Interviewer: The target is 50S ribosomal protein L7/L12, from Bacteria candidate phyla.

Target sequence: MSDLPEKQVKRLKSLIQEAETNLAAAKELLISLVGEDPAITRNVEEVAGKVIEGVFDGQNMIGPDGKTYPVPANYASKSKLIEGDILKLTIADDGGFIYKQIGPVARKQLIGTLVQHDGGYFVEVSGREYRVLLASVTYFRAKVGDQISVVVPEDNREAEWAAIEAPL

Starting minibinder: QHKYPWLSEEVKRFFIMYLQAFQDGLITENQGIANLFKVFEDDPEGIKELEENYDKILEAFRELQQ

Here is the predicted structure of the unmutated complex.
């Protein structure tokens, strides 16, 4: 009876290690094959540990190629990302998209009231509204009508998004 | 072109990103699906949505194989 969970765990560990070995072998084979074709070589270089820098737009990273890369809302909320922040995206060996903020823009702190309309959340500050992420509202357990501290870009009057810094 | 009305907008944003990465040869099918689930690992609603639509998600990746 107690052997079944142990056998399952041992089997899972073996399967995981086998998968890791097969992935490494496939990656080595792919690099070997595409190194003989310039067009394919460029694609592999883009896959192998590629690092992309881009600009946060309130929800996504805009890369130098003009493509939009969704930023996980939890990361954006916990890291209090604002428009203009420079992010680094690393495509890891397991295919994961890993974001790191590497260049913050100057921040201005504001205090406003959380409101909800048109299916979204906003912070109203002196007659102006900034969008906020649903994930931030959830993370900070903010409610409509709460006064909250947010940050926005200091030098960008056209910013549409604010990051929740703390509830008051 | 490819519309996925069976997914919420938030799940769809990441689904399309991983599907595009797979089409571009940056990740494998298994990596795309595994990382899609990982993005929502702390979101029970998102995980439930991915589980309920698992067959459609898998079919979308396989339709891009040629």
């Amino acid at each position: 009876m107690s052997d079944l969970p142990e056998k399952q765990v041992k089997r899972l560990k073996s399967l995981i290690q086998e998968a890791e070995t097969n992935l490494a072998a496939a990656k080595e084979l792919l690099i070997s094959l595409v190194g003989e074709d310039p067009a394919i070589t460029r694609n592999v270089e883009e896959v192998a540990g590629k690092v992309i820098e881009g600009v946060f737009d309130g929800q996504n990273m805009i890369g130098p190629d003009g493509k939009t890369y969704p930023v996980p809302a939890n990361y954006a909320s916990k890291s209090k990302l604002i428009e203009g922040d420079i992010l680094k995206l690393t495509i890891a060996d397991d295919g994961g998209f890993i974001y790191k903020q590497i260049g913050p823009v100057a921040r201005k702190q504001l205090i406003g009231t959380l409101v909800q309309h048109d299916g979204g959340y906003f912070v109203e500050v002196s007659g102006r509204e900034y969008r906020v992420l649903l994930a931030s509202v959830t993370y900070f357990r903010a409610k409509v009508g709460d006064q909250i501290s947010v940050v926005v870009p200091e030098d960008n009057r056209e910013a549409e998004w604010a990051a929740i810094e703390a509830p008051l | 072109q490819h519309k996925y009305p069976w997914l919420s907008e938030e799940v769809k944003r990441f689904f399309i990103m991983y599907l595009q990465a797979f089409q571009d040869g940056l990740i494998t099918e298994n990596q795309g699906i595994a990382n899609l689930f990982k993005v929502f690992e702390d979101d029970p609603e998102g995980i439930k949505e991915l589980e309920e639509n698992y067959d459609k998600i898998l079919e979308a990746f396989r339709e891009l194989q040629q």

Designer: All structures here are models, and every verdict on binding is a prediction drawn from them, not a measurement.

Interviewer: What does M17I do in the binder's first helix?

Designer: It ranks worse than the parent, our starting design. M17 rests against the target's P70 and F97, while the isoleucine version has no reliable placement. A long, flexible methionine can probably fit between those rings where a shorter, branched side chain cannot.

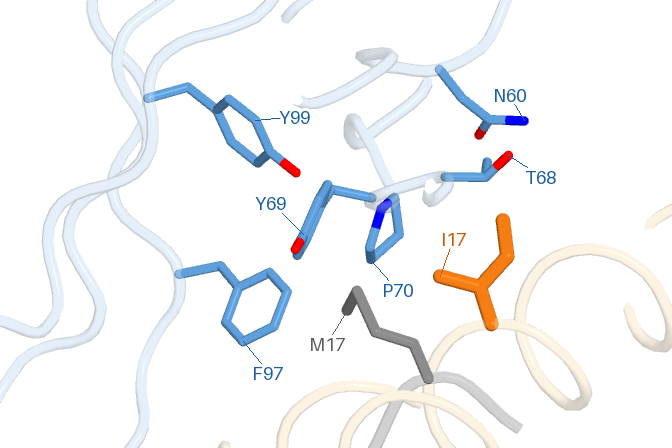
M17I near target P70 and F97, with the old side chain gray, the new one orange and target residues blue. The close-ups each come from a single predicted structure, whose polar contacts are dashed; the text follows the consensus of the predictions, so the two can differ.

Interviewer: And next door, Y18K?

Designer: Worse as well. Y18 lies against the target's F97, and with lysine the model cannot settle on a complex. Trading an aromatic ring for a charged chain likely removes a good partner for that phenylalanine.

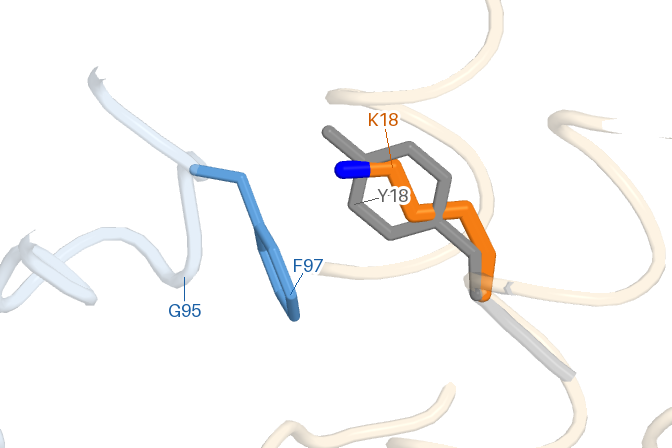
Y18K with target G95 and F97.

Interviewer: How does D24N fare, farther along that helix?

Designer: It ranks below the parent. D24 only grazes the target's K67, yet the asparagine design has no dependable pose. Losing a negative charge near a lysine may matter, though so faint a contact is thin evidence.

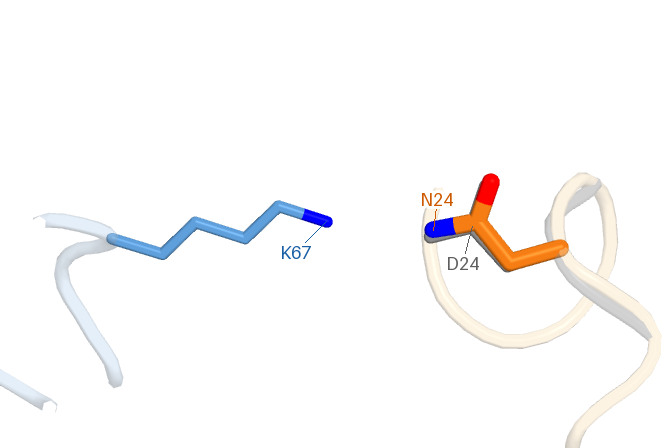
D24N with target K67.

Interviewer: What about R13K?

Designer: The ranking is about the same. Like arginine, lysine hydrogen bonds to the target's N60 and leans on P70, so another long, positive side chain seems to serve. The binder's Y18 also gains a hydrogen bond to the target's F97 backbone, but the parent stays.

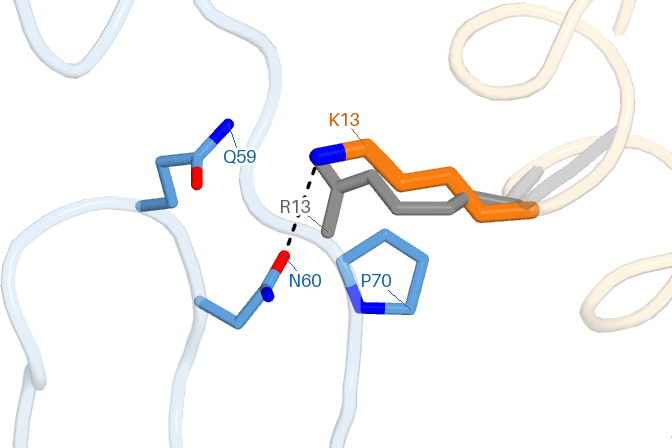
R13K with target Q59, N60 and P70.

Interviewer: Take L26I, in the loop after the first helix.

Designer: It comes out roughly level. Both side chains touch the target's I91, which appears to accept either hydrophobic shape. Elsewhere, the binder's R13 gains a hydrogen bond to the target's V71 backbone, and its Q31 loses contact with G95. We keep leucine.

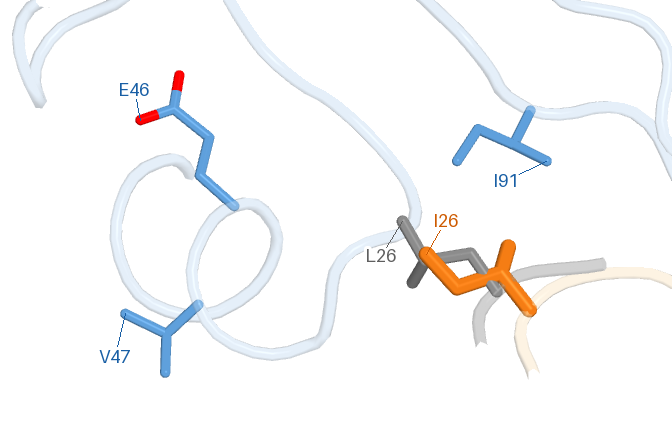
L26I with target E46, V47 and I91.

Interviewer: What happens with N35R in the second helix?

Designer: That design ranks worse. N35 hydrogen bonds to the backbone of the target's D94, whereas arginine leaves the binding mode uncertain. A positive charge might seem suited to an aspartate, but the original bond is to the main chain, and arginine may be too long for it.

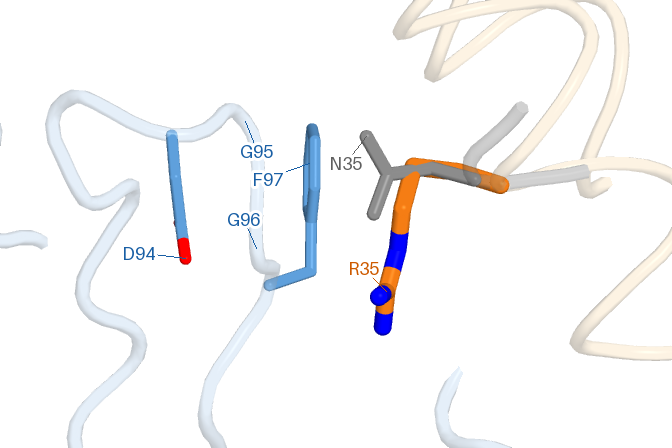
N35R with target D94, G95, G96 and F97.

Interviewer: And K12A, back in the first helix?

Designer: Its rank is essentially unchanged. Neither residue makes lasting contact with the target, which probably explains the tolerance. The bond from the binder's R13 to the target's V71 backbone appears again, and the mutation is not carried forward.

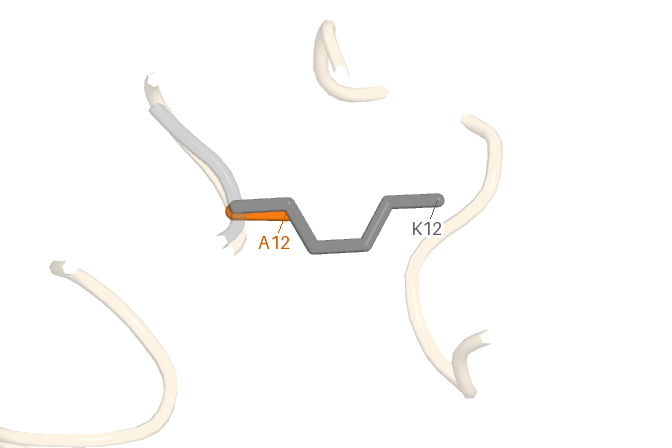
K12A, with no target residue close enough to be drawn.

Interviewer: Where does Q31Y land?

Designer: It ranks worse than the parent. Q31, in the second helix, hydrogen bonds to the target's D93 backbone and nestles against D94 and G95. Tyrosine yields no trustworthy complex, perhaps because its rigid ring cannot follow that loop as a slender amide can.

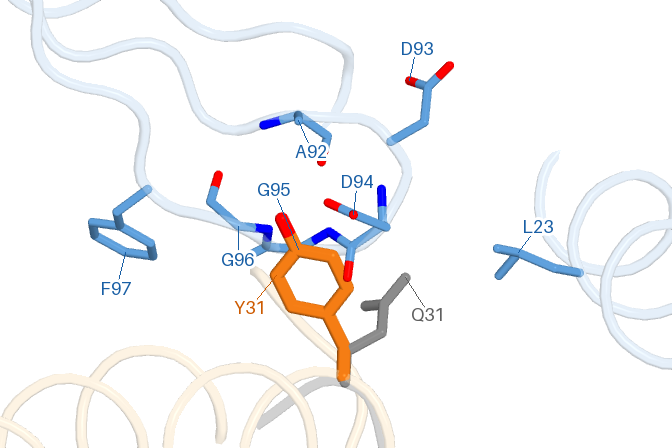
Q31Y with target D93, D94 and G95.

Interviewer: What does D24K do?

Designer: This ranks worse, and the model is unsure where the binder sits. Lysine would put a positive charge near the target's K67. Both replacements for D24 remove the acid and both lose ground, suggesting that the charge helps despite the marginal contact.

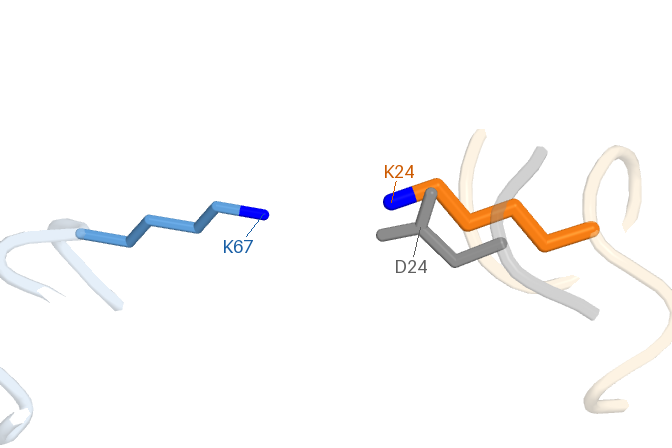
D24K with target K67.

Interviewer: How about N35H?

Designer: It ranks about even with the parent. Histidine keeps the hydrogen bond to the target's D94 backbone, adds one to the G96 backbone, and lies against D94, G95 and G96. A compact polar group seems to fit where arginine does not, but the extra contacts bring no clear advantage, so N35 stays.

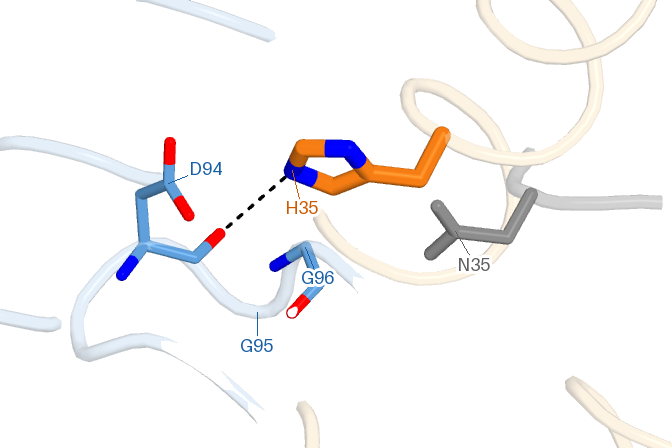
N35H with target D94, G95 and G96.

Interviewer: What comes of G25F, in the binder's loop?

Designer: A worse ranking. G25 has no persistent target contact, and the phenylalanine design cannot be placed with confidence. Lost contacts don't explain this, but the turn may need glycine's backbone freedom or lack room for a ring.

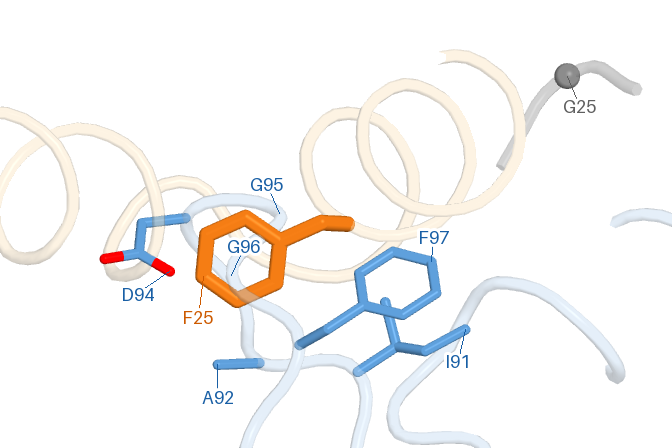
G25F with target I91, D94, G95 and F97.

Interviewer: And F14L, in the first helix?

Designer: It ranks far better and becomes the parent. F14 touches the target's P70, V71 and P72, while leucine touches only P72. However, the binder's E10 now meets the target's A73 and hydrogen bonds to its backbone, and R13 bonds to the V71 backbone. The smaller side chain plausibly lets the helix seat more snugly. Since the V71 bond also appears in designs that rank level, it is unlikely to explain the gain alone.

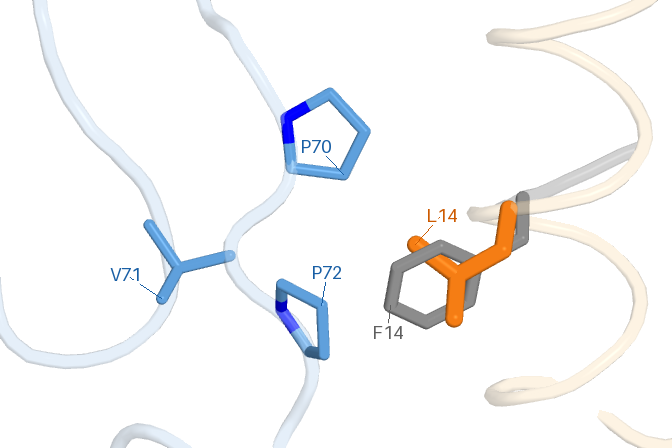
F14L with target P70, V71 and P72.

Interviewer: On that parent, what does R13Q do?

Designer: It ranks far worse. Here R13 hydrogen bonds to the target's N60 and the backbones of Q59 and V71, and rests on P70. With glutamine, no convincing pose emerges. Given that lysine is tolerated in the starting design, the position probably needs length, positive charge or both.

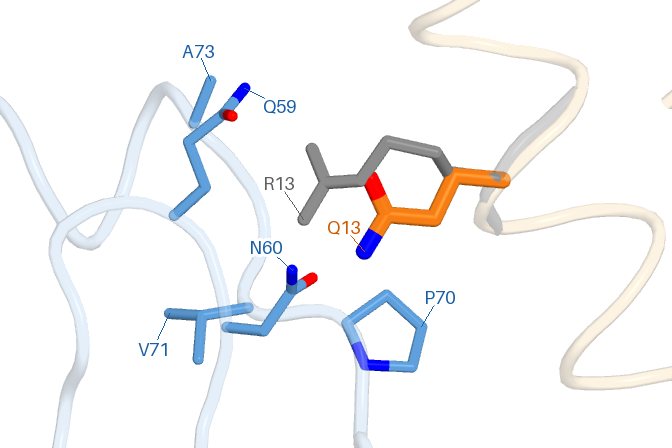
R13Q with target Q59, N60, P70 and V71.

Interviewer: What about G32A, in the second helix?

Designer: Far worse than the parent. G32 has no regular contact with the target, yet adding a methyl group leaves the complex unresolved. The contacts offer no explanation, though tight packing within the binder is a possibility.

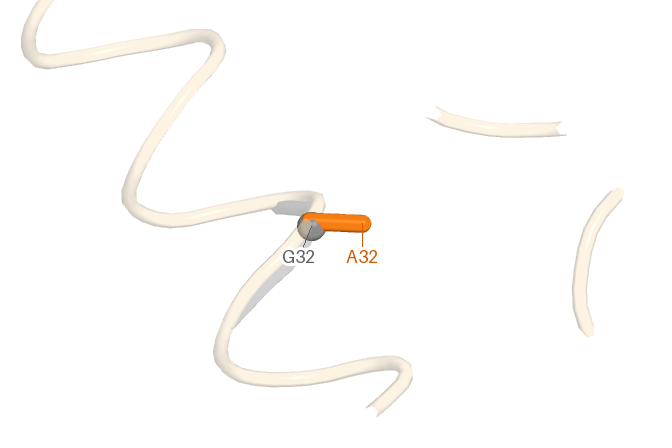
G32A, with no target residue close enough to be drawn.

Interviewer: How does E10A compare?

Designer: It also ranks far worse. E10, in the first helix, lies against the target's A73 and hydrogen bonds to its backbone, and the alanine design has no secure placement. Alanine's side chain cannot make that bond, which supports the idea that this contact helps anchor the F14L design.

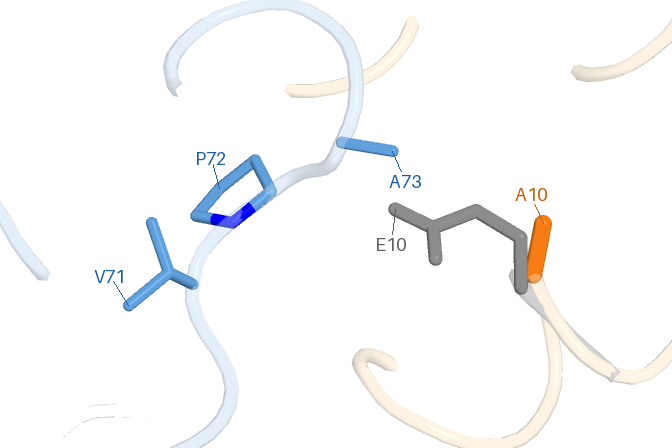
E10A with target V71, P72 and A73.

Interviewer: And L14T?

Designer: The ranking is much worse. Leucine covers the target's P72, while threonine gives no reliable complex. It is probably too short and polar to cover the proline ring, so shrinking this position helps only up to a point.

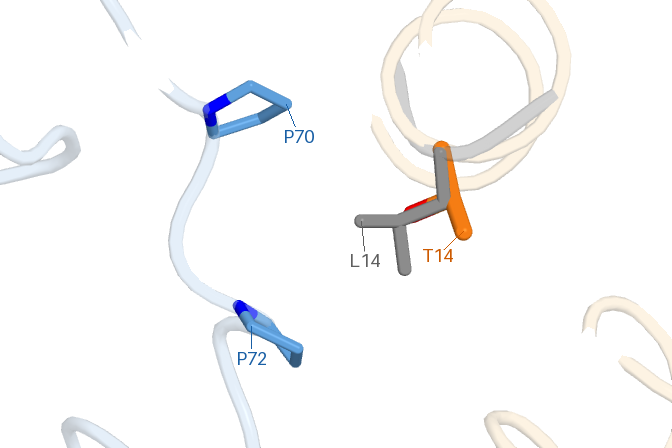
L14T with target P70 and P72.

Interviewer: What does L50I do, in the third helix?

Designer: It ranks far better, making F14L+L50I the parent. Neither residue at position 50 makes sustained contact with the target, so the effect is presumably indirect, perhaps through repacking of the binder's helices. The binder's L26 gains contact with the target's G49 and I91, and its I27 with F97. Meanwhile, Y18 loses a hydrogen bond to the F97 backbone, and N35 loses its bond to the D94 backbone and its contact with G96. Better seating of the hydrophobic loop may outweigh those losses.

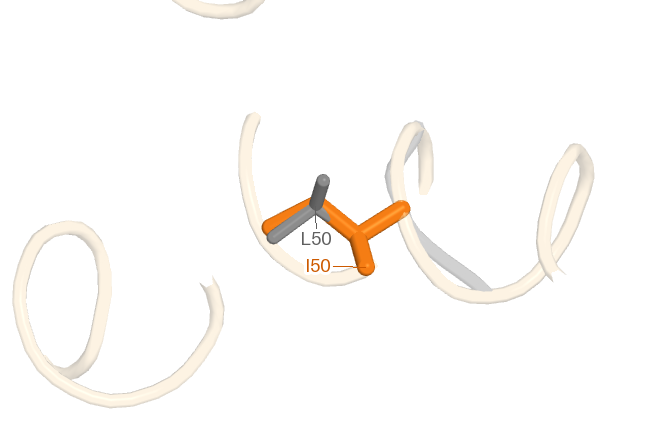
L50I, with no target residue close enough to be drawn.

Interviewer: How does R13Q fare on this parent?

Designer: Again it ranks far worse. R13 still bonds to the target's N60 and V71 backbone and leans on P70, and glutamine again leaves the pose in doubt. The added loop contacts apparently cannot make up for losing the arginine.

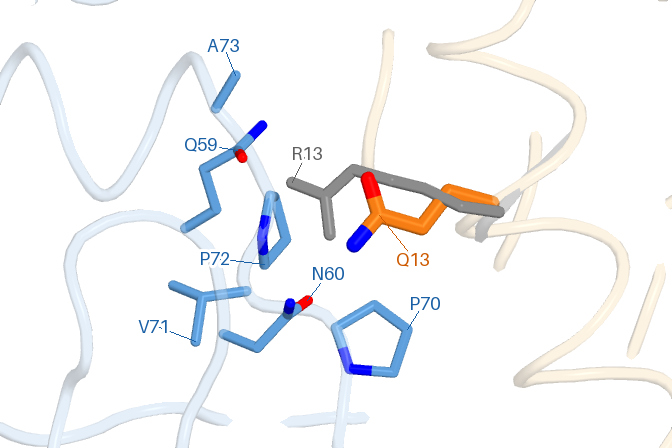
R13Q with target Q59, N60, P70 and V71.

Interviewer: Which design is best overall?

Designer: F14L+L50I, which ranks far better than the start and has a confidently predicted interface.

Final sequence: QHKYPWLSEEVKRLFIMYLQAFQDGLITENQGIANLFKVFEDDPEGIKEIEENYDKILEAFRELQQ

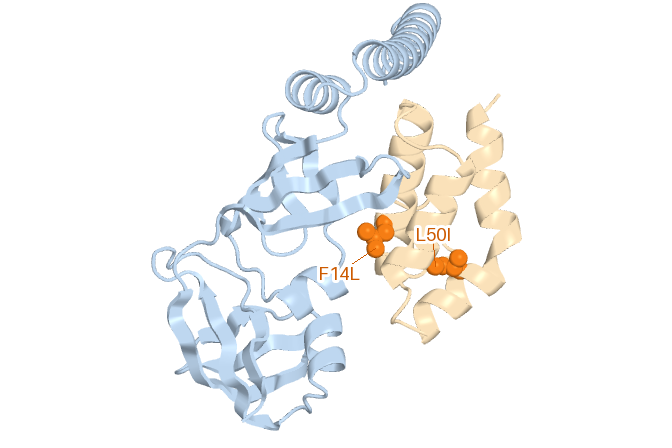
The final complex, with the target pale blue, the binder pale orange and the side chains changed by F14L+L50I as orange spheres.

Interviewer: So what does this target want from a binder?

Designer: The predictions favor hydrophobic cover for the target's P70, P72 and F97. That means a medium-sized leucine at binder position 14, flexible methionine at 17 and an aromatic ring at 18, with A21 and V39 alongside. The binder's L26 and I27 extend the cover to the target's G49, I91 and G95.

Around that patch, they favor polar side chains that reach the target's backbone: glutamate at 10 for A73, a long, positive residue at 13 for V71 and the nearby N60, and modestly sized polar residues at 31 and 35 for the stretch from D94 to F97. The binder's D42 forms a salt bridge with the target's K78, though no mutation tests it, and an acid at 24 is preferred near K67.

They argue against shortening the side chains at 10 and 13 to alanine and glutamine, putting threonine at 14, isoleucine at 17 or lysine at 18, and crowding 31 or 35 with tyrosine or arginine, respectively. Away from direct contact, they favor keeping the glycines at 25 and 32 and placing isoleucine at 50.